Side-chain changes in a nanobody against a Deinococcus cupin protein

The target, a cupin domain-containing protein from Deinococcus (possibly one domain of it): MSIKTELSPVHLLELAAQASELPWQHVASHGADHRVRLSVTHGAGVWHHHPNTSETFVVLEGTLHLEFEAGPAVTLKAGDLLCVPQGVVHRSRSEERCVSLSVETLAPEVVLEPHLETHLEDNI

The starting binder, a 126-residue nanobody: EVQLQASGGGLVQAGGSLRLSCAASGRTSDIAVIAWFRQAPGKEREFVTAIGWYFQETSYTDSVKGRFTISRDNAKNTVYLEMNSLKPEDTAVYYCATSRRYSILGARQPERYEYWGQGTQVTVSS

The predicted pose of the binder on its target:
């Protein structure tokens, strides 16, 4: 008797359409040594890095700007991919709704870099 | 520094429900994770649940899965713990804690947490 395997696709864009509050994220898949995280964003994320993983961004809808502590920003359109290496301080930004994937290790660590954030105080 | 205020504890009968709150103030830009730990008399502080602040990824200790739910309200800088189907073994002082570092696996280690709120007592009678 053969082993019965049922594999079902994850319908990423249908799942992303269910996001009711942004930013929104969901781990869409687990591999043996990685996971795929789906994100729906609008606006700026926080400055951070991952000491234990690279993070590969894949844009599915919209435009994502990746900003770096050191080096020029990179713009990703739907269909584009960029690997952010382990330890690289970055944040994401999108002017409109953006749907993206992050491919990363199974248990990524996030370390915030609050000294890079512009606090909410107004400068006049 | 971050200040955490835990509240919502009390006395309930087994099978009852409680909602705990952990309100954060101060330098809240340093919050990557909020976790709940509990300590019963004569026992060490143990992990209950955690939520990533920005990514809202959750983790639960096995004994509370399906009964407890952690959630977050960004507008109020507050994390909630809904505790349902309470059992006498859930009796403990519940503490919330935070760290600038977050990892789903590391979230269970109390030594990873930089600031702790004062506890709130939960007592579940038979």
């Amino acid at each position: 008797m053969s082993i019965k395997t049922e594999l079902s696709p994850v319908h990423l864009l249908e799942l992303a359409a269910q996001a009711s509050e942004l930013p929104w994220q969901h781990v869409a898949s687990h591999g043996a040594d990685h996971r795929v995280r789906l994100s729906v964003t609008h606006g700026a994320g926080v400055w951070h890095h991952h000491p234990n993983t690279s993070e590969t961004f894949v844009v599915l809808e919209g435009t994502l700007h990746l900003e770096f502590e050191a080096g020029p920003a990179v713009t990703l359109k739907a269909g584009d991919l960029l690997c952010v290496p382990q330890g690289v301080v970055h944040r994401s930004r999108s002017e409109e709704r953006c749907v993206s994937l992050s491919v990363e290790t199974l248990a990524p660590e996030v370390v915030l870099e609050p000294h890079l954030e512009t606090h909410l105080e107004d400068n006049i | 520094e971050v200040q955490l205020q835990a509240s919502g504890g009390g006395l309930v009968q087994a099978g009852g429900s409680l909602r705990l709150s952990c309100a954060a103030s101060g330098r809240t830009s340093d919050i990557a994770v909020i976790a709940w730990f509990r300590q019963a008399p004569g026992k060490e502080r143990e992990f209950v649940t955690a939520i990533g602040w920005y990514f809202q990824e959750t983790s639960y200790t096995d004994s509370v899965k399906g009964r407890f739910t952690i959630s977050r309200d960004n507008a109020k800088n507050t994390v909630y713990l809904e505790m349902n189907s309470l059992k006498p073994e859930d009796t403990a002082v519940y503490y919330c804690a935070t760290s600038r570092r977050y990892s789903i696996l590391g979230a269970r280690q109390p030594e990873r947490y930089e600031y702790w709120g004062q506890g709130t007592q939960v007592t579940v009678s038979s």

The site centred on a target loop running from Ala107 to Leu112, followed by Pro114, with Gln25, Arg35 and Val46 also taking part. The binder's CDR3 lay along this loop, while CDR1 and CDR2 supplied further contacts. All structures and effects reported here were computed by a model, not measured.

Numbering is sequential along each chain and follows no antibody scheme. Residues are the binder's unless marked as the target's. Each variant was built on the best design so far, called the parent, and compared with it.

(1) For Glu57 to Trp and Tyr102 to Thr, the model expected binding to fall sharply. In the parent, CDR2's Glu57 formed a salt bridge with target Arg35, and CDR3's Tyr102 made a backbone hydrogen bond with target Val110. The variant had no reliable pose, so losing either the charge or the ring could have been responsible.

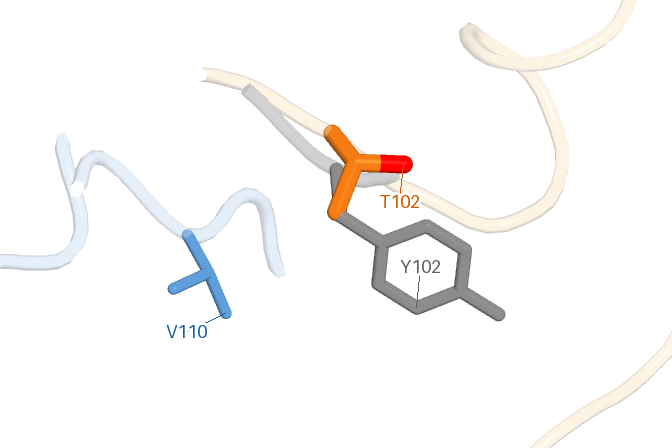
Tyr102 to Thr beside target Val110, with the old side chain gray, the new one orange and target residues blue. Here and below, any dashes link polar atoms that lie close in one sampled model; some don't hold up in repeat predictions, and the text doesn't count them.

(2) Once Glu57 to Tyr and Arg100 to Trp were introduced, the nanobody was predicted to be a far weaker binder. Arg100 had paired its backbone with target Leu112 and rested against target Pro114. A rigid indole may have fitted poorly there, but the bridge to target Arg35 was also removed, and no dependable complex emerged.

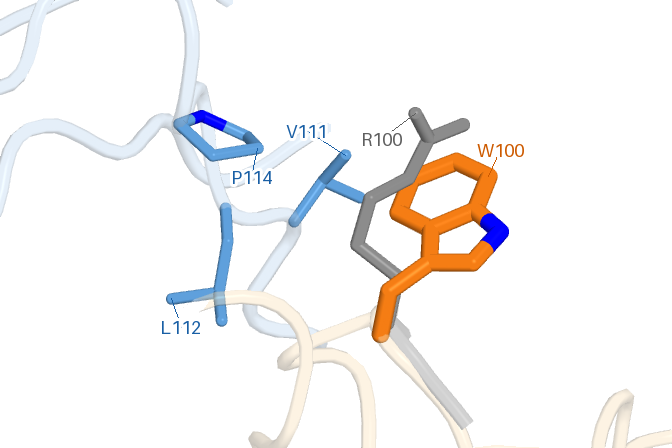
Arg100 to Trp, laid onto the parent's pose, with target Val111, Leu112 and Pro114.

(3) After Thr28 to Ile and Ser103 to Asn, the binder showed a predicted gain in affinity. Ser103 had only leaned on target Glu109. The longer amide of Asn103 hydrogen-bonded to that residue and to the backbone of target Ala107, packing against both, and Tyr102 settled against target Val110. Position 28 in CDR1 made no lasting contact either way, so Asn103 was the likelier cause. This variant became the parent.

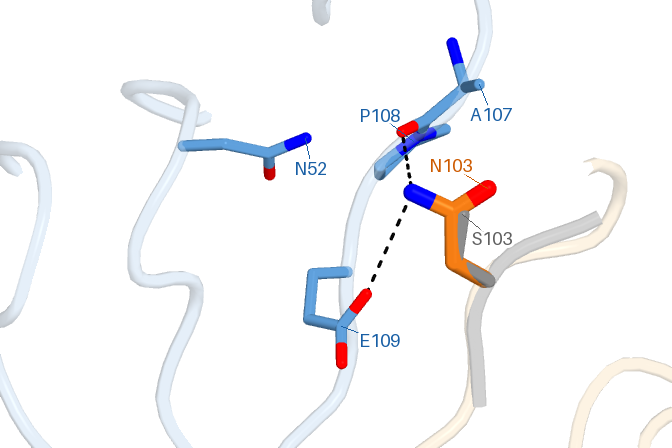
Ser103 to Asn with target Asn52, Ala107, Pro108 and Glu109.

(4) For Phe55 to Ile, Tyr102 to Asp and Asn103 to Arg, the model expected a steep drop in binding. Phe55 had packed against target Gln25 and Val110. The changes also put a charge beside that nonpolar valine and removed the hydrogen-bonding amide at 103. Without a trustworthy pose, their effects could not be separated.

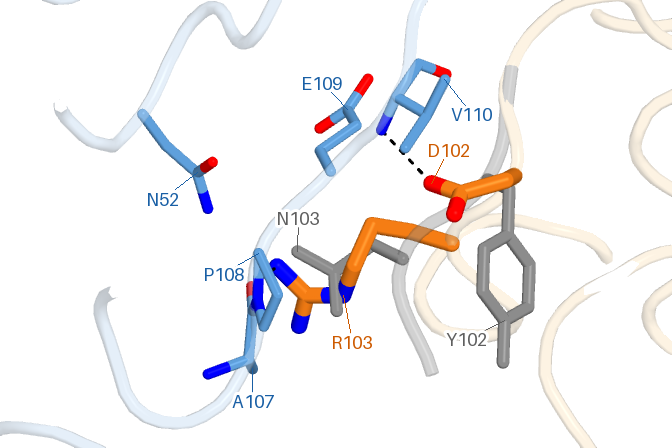
Asn103 to Arg and Tyr102 to Asp with target Asn52 and Ala107 to Val110.

(5) With Asp30 to Arg, Ala32 to Ser and Arg101 to Lys, the nanobody became a much weaker binder in the prediction. Positions 30 and 32 still touched target Pro114 and Leu112, respectively. Lys101 stayed against target Val111 but lost arginine's salt bridge to target Glu109, and Asn103 let go of target Ala107. Lysine keeps the charge but lacks the broad guanidinium group, which may have mattered here.

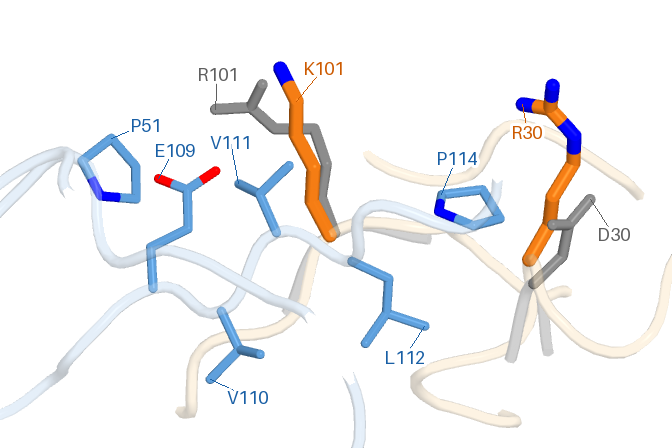
Arg101 to Lys and Asp30 to Arg with target Glu109 to Leu112 and Pro114.

(6) After Ser29 to Val, Tyr102 to Asn and Asn103 to Asp, computed affinity fell far below the parent's, and the pose was uncertain. Ser29 had only grazed the target. Asp103 could not donate a side-chain hydrogen bond as asparagine had, and might have repelled target Glu109, though the loss of the Tyr102 ring could have mattered as much.

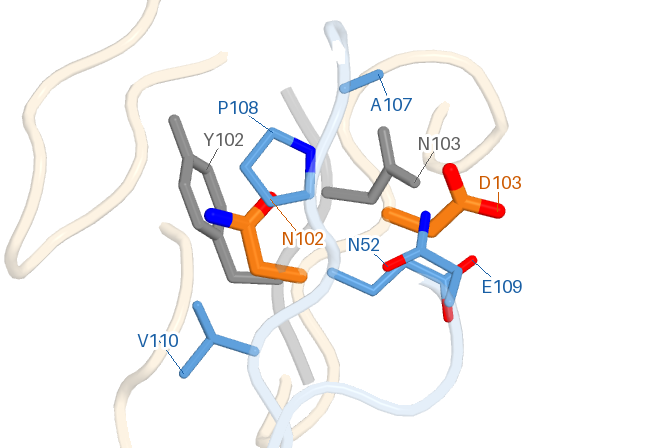
Asn103 to Asp and Tyr102 to Asn with target Asn52 and Ala107 to Val110.

(7) For Tyr54 to Asn and Arg112 to Asn, the model expected binding to fall a long way. The CDR2 tyrosine had covered target Val46 and Leu112, which the small, polar asparagine scarcely reached. In CDR3, Asn112 lost arginine's salt bridge to target Glu109, and positions 102 and 103 also lost contacts. Both hydrophobic burial and charge pairing probably suffered.

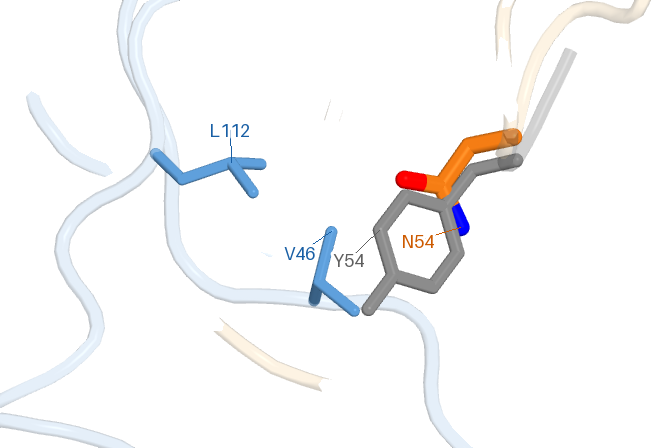
Tyr54 to Asn with target Val46 and Leu112.

(8) Once Asp30 to Glu and Ala32 to Val were made, the nanobody was predicted to bind far more weakly. These residues had sat against target Pro114 and Leu112, respectively. Both grew larger, so crowding was plausible, but the model gave no firm pose in which to check it.

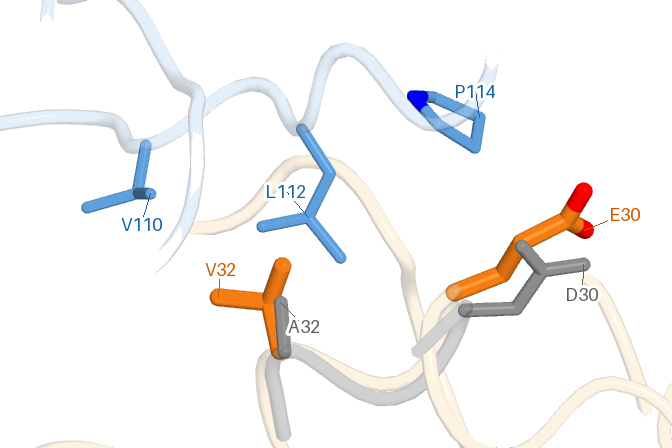
Ala32 to Val and Asp30 to Glu with target Val110, Leu112 and Pro114.

(9) After Gln56 to Leu, Tyr102 to Leu and Asn103 to Lys, the binder showed a large predicted loss in affinity and could not be placed reliably. Gln56 had only brushed target Pro23, so the CDR3 changes were the likelier cause. Leucine offers no flat ring to target Val110, and lysine cannot reproduce the short amide that had reached target Ala107.

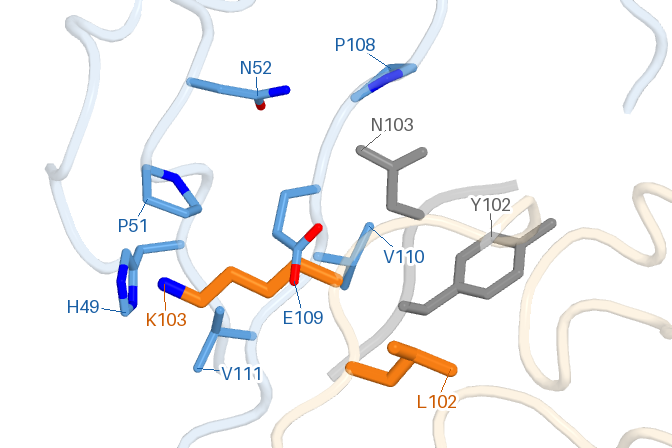
Asn103 to Lys and Tyr102 to Leu, laid onto the parent's pose, with target Asn52 and Pro108 to Val111.

(10) For Phe55 to Glu and Leu105 to Asn, the model expected binding to rise. Phe55 had packed against target Gln25 and Val110, and Leu105 against target Ala107. Their replacements made only glancing contact, and Tyr102 lost its packing on target Val110. The contacts did not explain the gain, although an acid may have suited the surface near target Arg35 and Arg37. Both changes were carried forward.

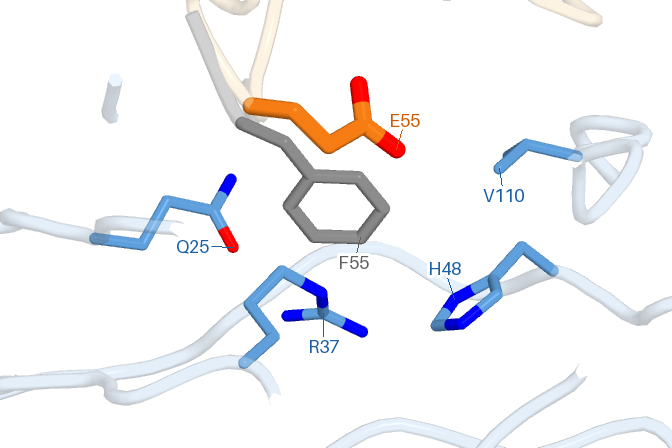
Phe55 to Glu with target Gln25, Arg37, His48 and Val110.

(11) With Arg27 to Thr and Ser29 to Gly, the nanobody was predicted to bind about as tightly as before. Position 27 had no persistent contact with either side chain, and Gly29, like the serine, skimmed target Leu112 and Pro114. This edge of CDR1 seemed to contribute little, and the parent was retained.

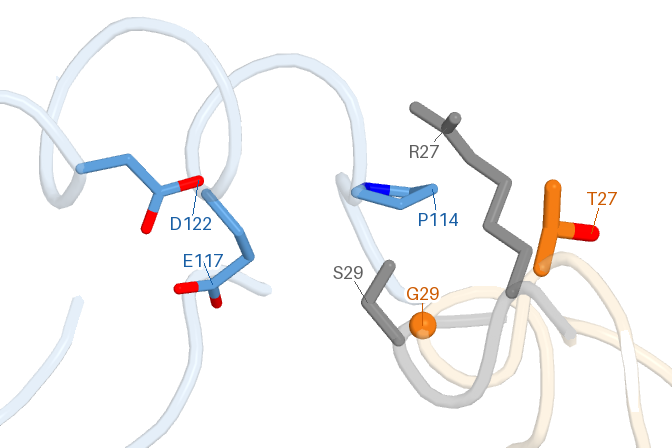
Ser29 to Gly and Arg27 to Thr with target Pro114, Glu117 and Asp122.

(12) After Glu55 to Lys and Arg101 to Trp, modelled affinity dropped far below the parent's, with no convincing pose. Tryptophan could not replace the salt bridge from Arg101 to target Glu109. Lys55 also reversed a lightly engaged residue's charge near the target's arginines, so either change may have hurt.

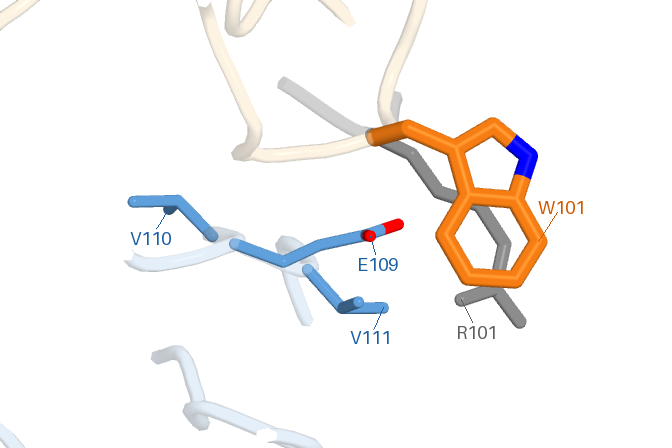
Arg101 to Trp, laid onto the parent's pose, with target Glu109, Val110 and Val111.

(13) For Arg101 to Thr and Tyr102 to Thr, the model expected binding to fall heavily and found no settled pose. The original pair had engaged target Glu109, Val110 and Val111. Threonine can make the same backbone hydrogen bond as Tyr102, which suggested that the larger side chains were needed to hold this segment in place.

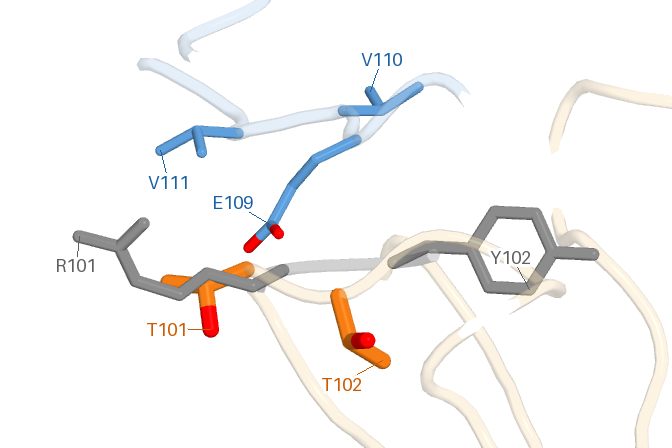
Arg101 to Thr and Tyr102 to Thr, laid onto the parent's pose, with target Glu109, Val110 and Val111.

(14) Once Arg101 to Ser, Tyr102 to Val and Asn103 to Arg were introduced, the nanobody was predicted to be a far weaker binder. All three original residues had contacted the target loop between Ala107 and Val111, and the new complex was poorly defined. Moving the positive charge from 101 to 103 apparently did not compensate.

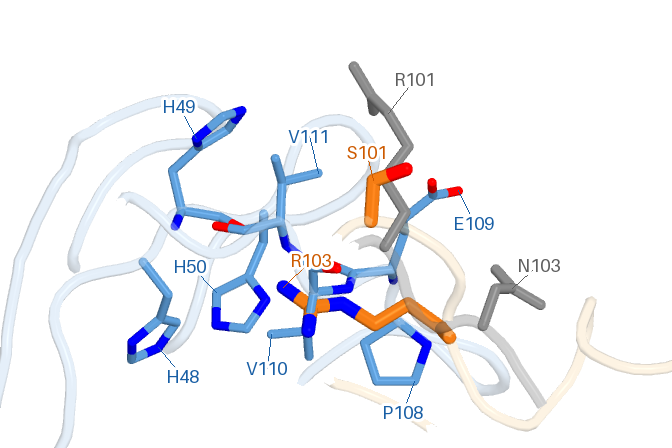
Asn103 to Arg and Arg101 to Ser, laid onto the parent's pose, with target His48 to His50 and Pro108 to Val111.

(15) After Ser29 to Asn and Arg112 to Leu, the binder showed a predicted loss in affinity. Asn29 gained packing against target Glu117, but Leu112 could not keep the salt bridge to target Glu109, and Asn103 lost its packing on target Ala107. As in variant 7, removing Arg112 coincided with looser contact at 103, hinting that it steadied CDR3.

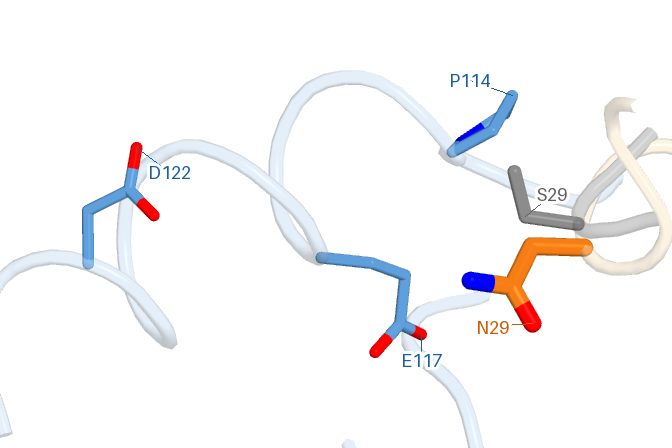
Ser29 to Asn with target Pro114, Glu117 and Asp122.

(16) For Ala32 to Asn and Tyr102 to Arg, the model expected much poorer binding. The original residues had met target Leu112 and Val110, respectively. A larger polar group and a positive charge probably suited these nonpolar partners badly, though no reliable pose was available to show it.

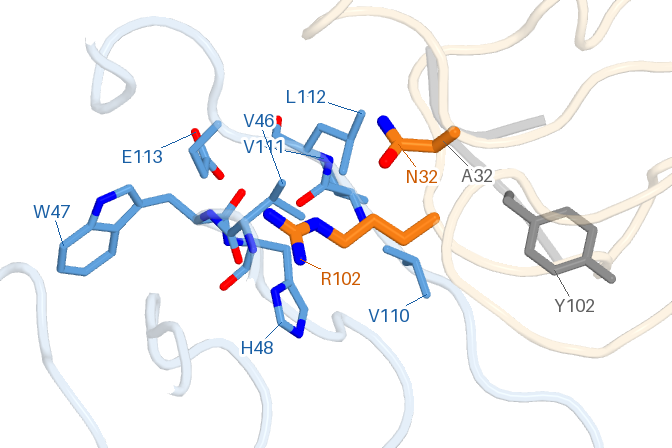
Tyr102 to Arg and Ala32 to Asn, laid onto the parent's pose, with target Val46 to His48 and Val110 to Glu113.

(17) With Asp30 to Ala, Gly52 to Asn and Gln56 to Asp, the nanobody became a tighter binder in the prediction. Ala30 stayed against target Pro114, and Arg27 and Ser29 now packed there too, perhaps because a small neutral neighbour let CDR1 approach. Positions 52 and 56 had no stable target contact, yet Glu55 took over the salt bridge to target Arg35 from Glu57. Asn74 lost a hydrogen bond to target Glu21, and Asn103 its packing on target Ala107. No single change could be credited, and all three passed to the new parent.

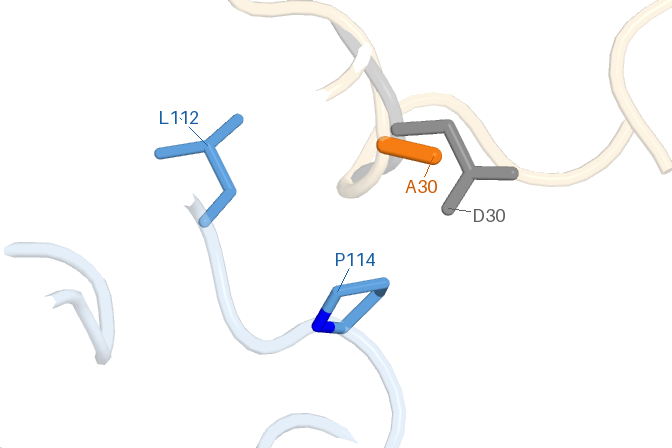
Asp30 to Ala with target Leu112 and Pro114.

(18) After Ser29 to Arg and Glu55 to Ser, predicted affinity was about level with the parent's. Arg29 kept contact with target Glu117, although it and Arg100 no longer packed on target Pro114. Ser55 gave up the bridge to target Arg35 and Glu57 resumed it, suggesting that either acid could serve. The parent was kept.

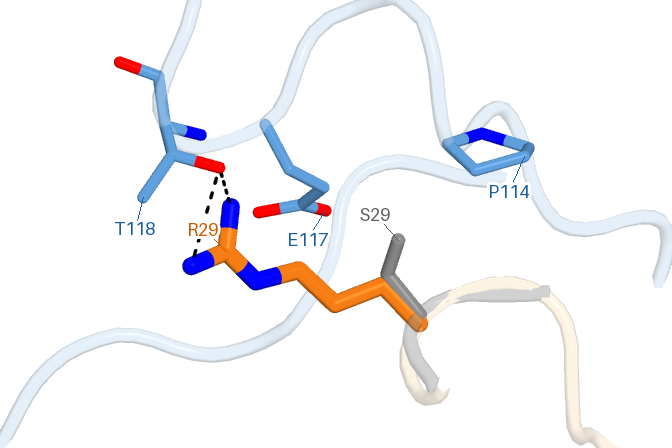
Ser29 to Arg with target Pro114, Glu117 and Thr118.

The best design overall was variant 17, which had a confidently modelled interface and was predicted to bind far better than the start. It carried Thr28 to Ile, Asp30 to Ala, Gly52 to Asn, Phe55 to Glu, Gln56 to Asp, Ser103 to Asn and Leu105 to Asn.

Its sequence: EVQLQASGGGLVQAGGSLRLSCAASGRISAIAVIAWFRQAPGKEREFVTAINWYEDETSYTDSVKGRFTISRDNAKNTVYLEMNSLKPEDTAVYYCATSRRYNINGARQPERYEYWGQGTQVTVSS

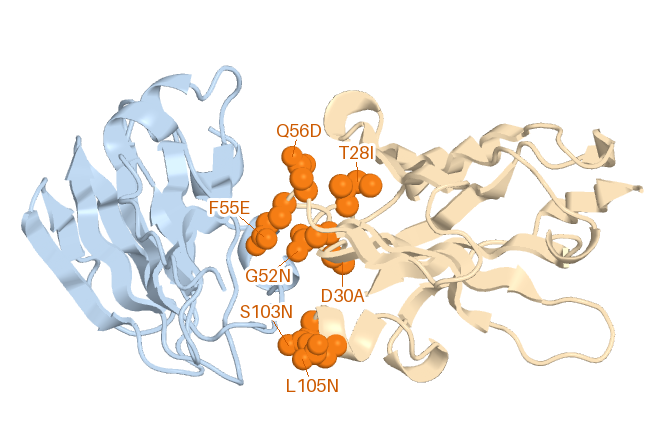
The whole final complex, with the target pale blue, the binder pale orange and side chains that differ from the start as orange spheres.

What the predictions favored against this target was, above all, a CDR3 laid along the target loop. Arg100 and Tyr102 paired their backbones with target Leu112 and Val110, Arg101 packed on target Val111, and the short amide of Asn103 reached the backbone of target Ala107. Every variant that replaced Arg100, Arg101, Tyr102 or Arg112 fared worse, although the salt bridges from Arg101 and Arg112 to target Glu109 were absent from the final model.

Around that core, the predictions favored an aromatic ring at 54 over target Val46 and Leu112, alanine at 32 and 30 against target Leu112 and Pro114, and an acid at 55 or 57 for target Arg35. Positions 27 and 29 tolerated some variation, and 55 and 105 did not need hydrophobic side chains. The changes to avoid were loss of the ring at 54 or 102, replacement of the CDR3 arginines, a charge at 103 and added bulk at 32. Because every variant combined changes, these preferences remained inferences for any single position.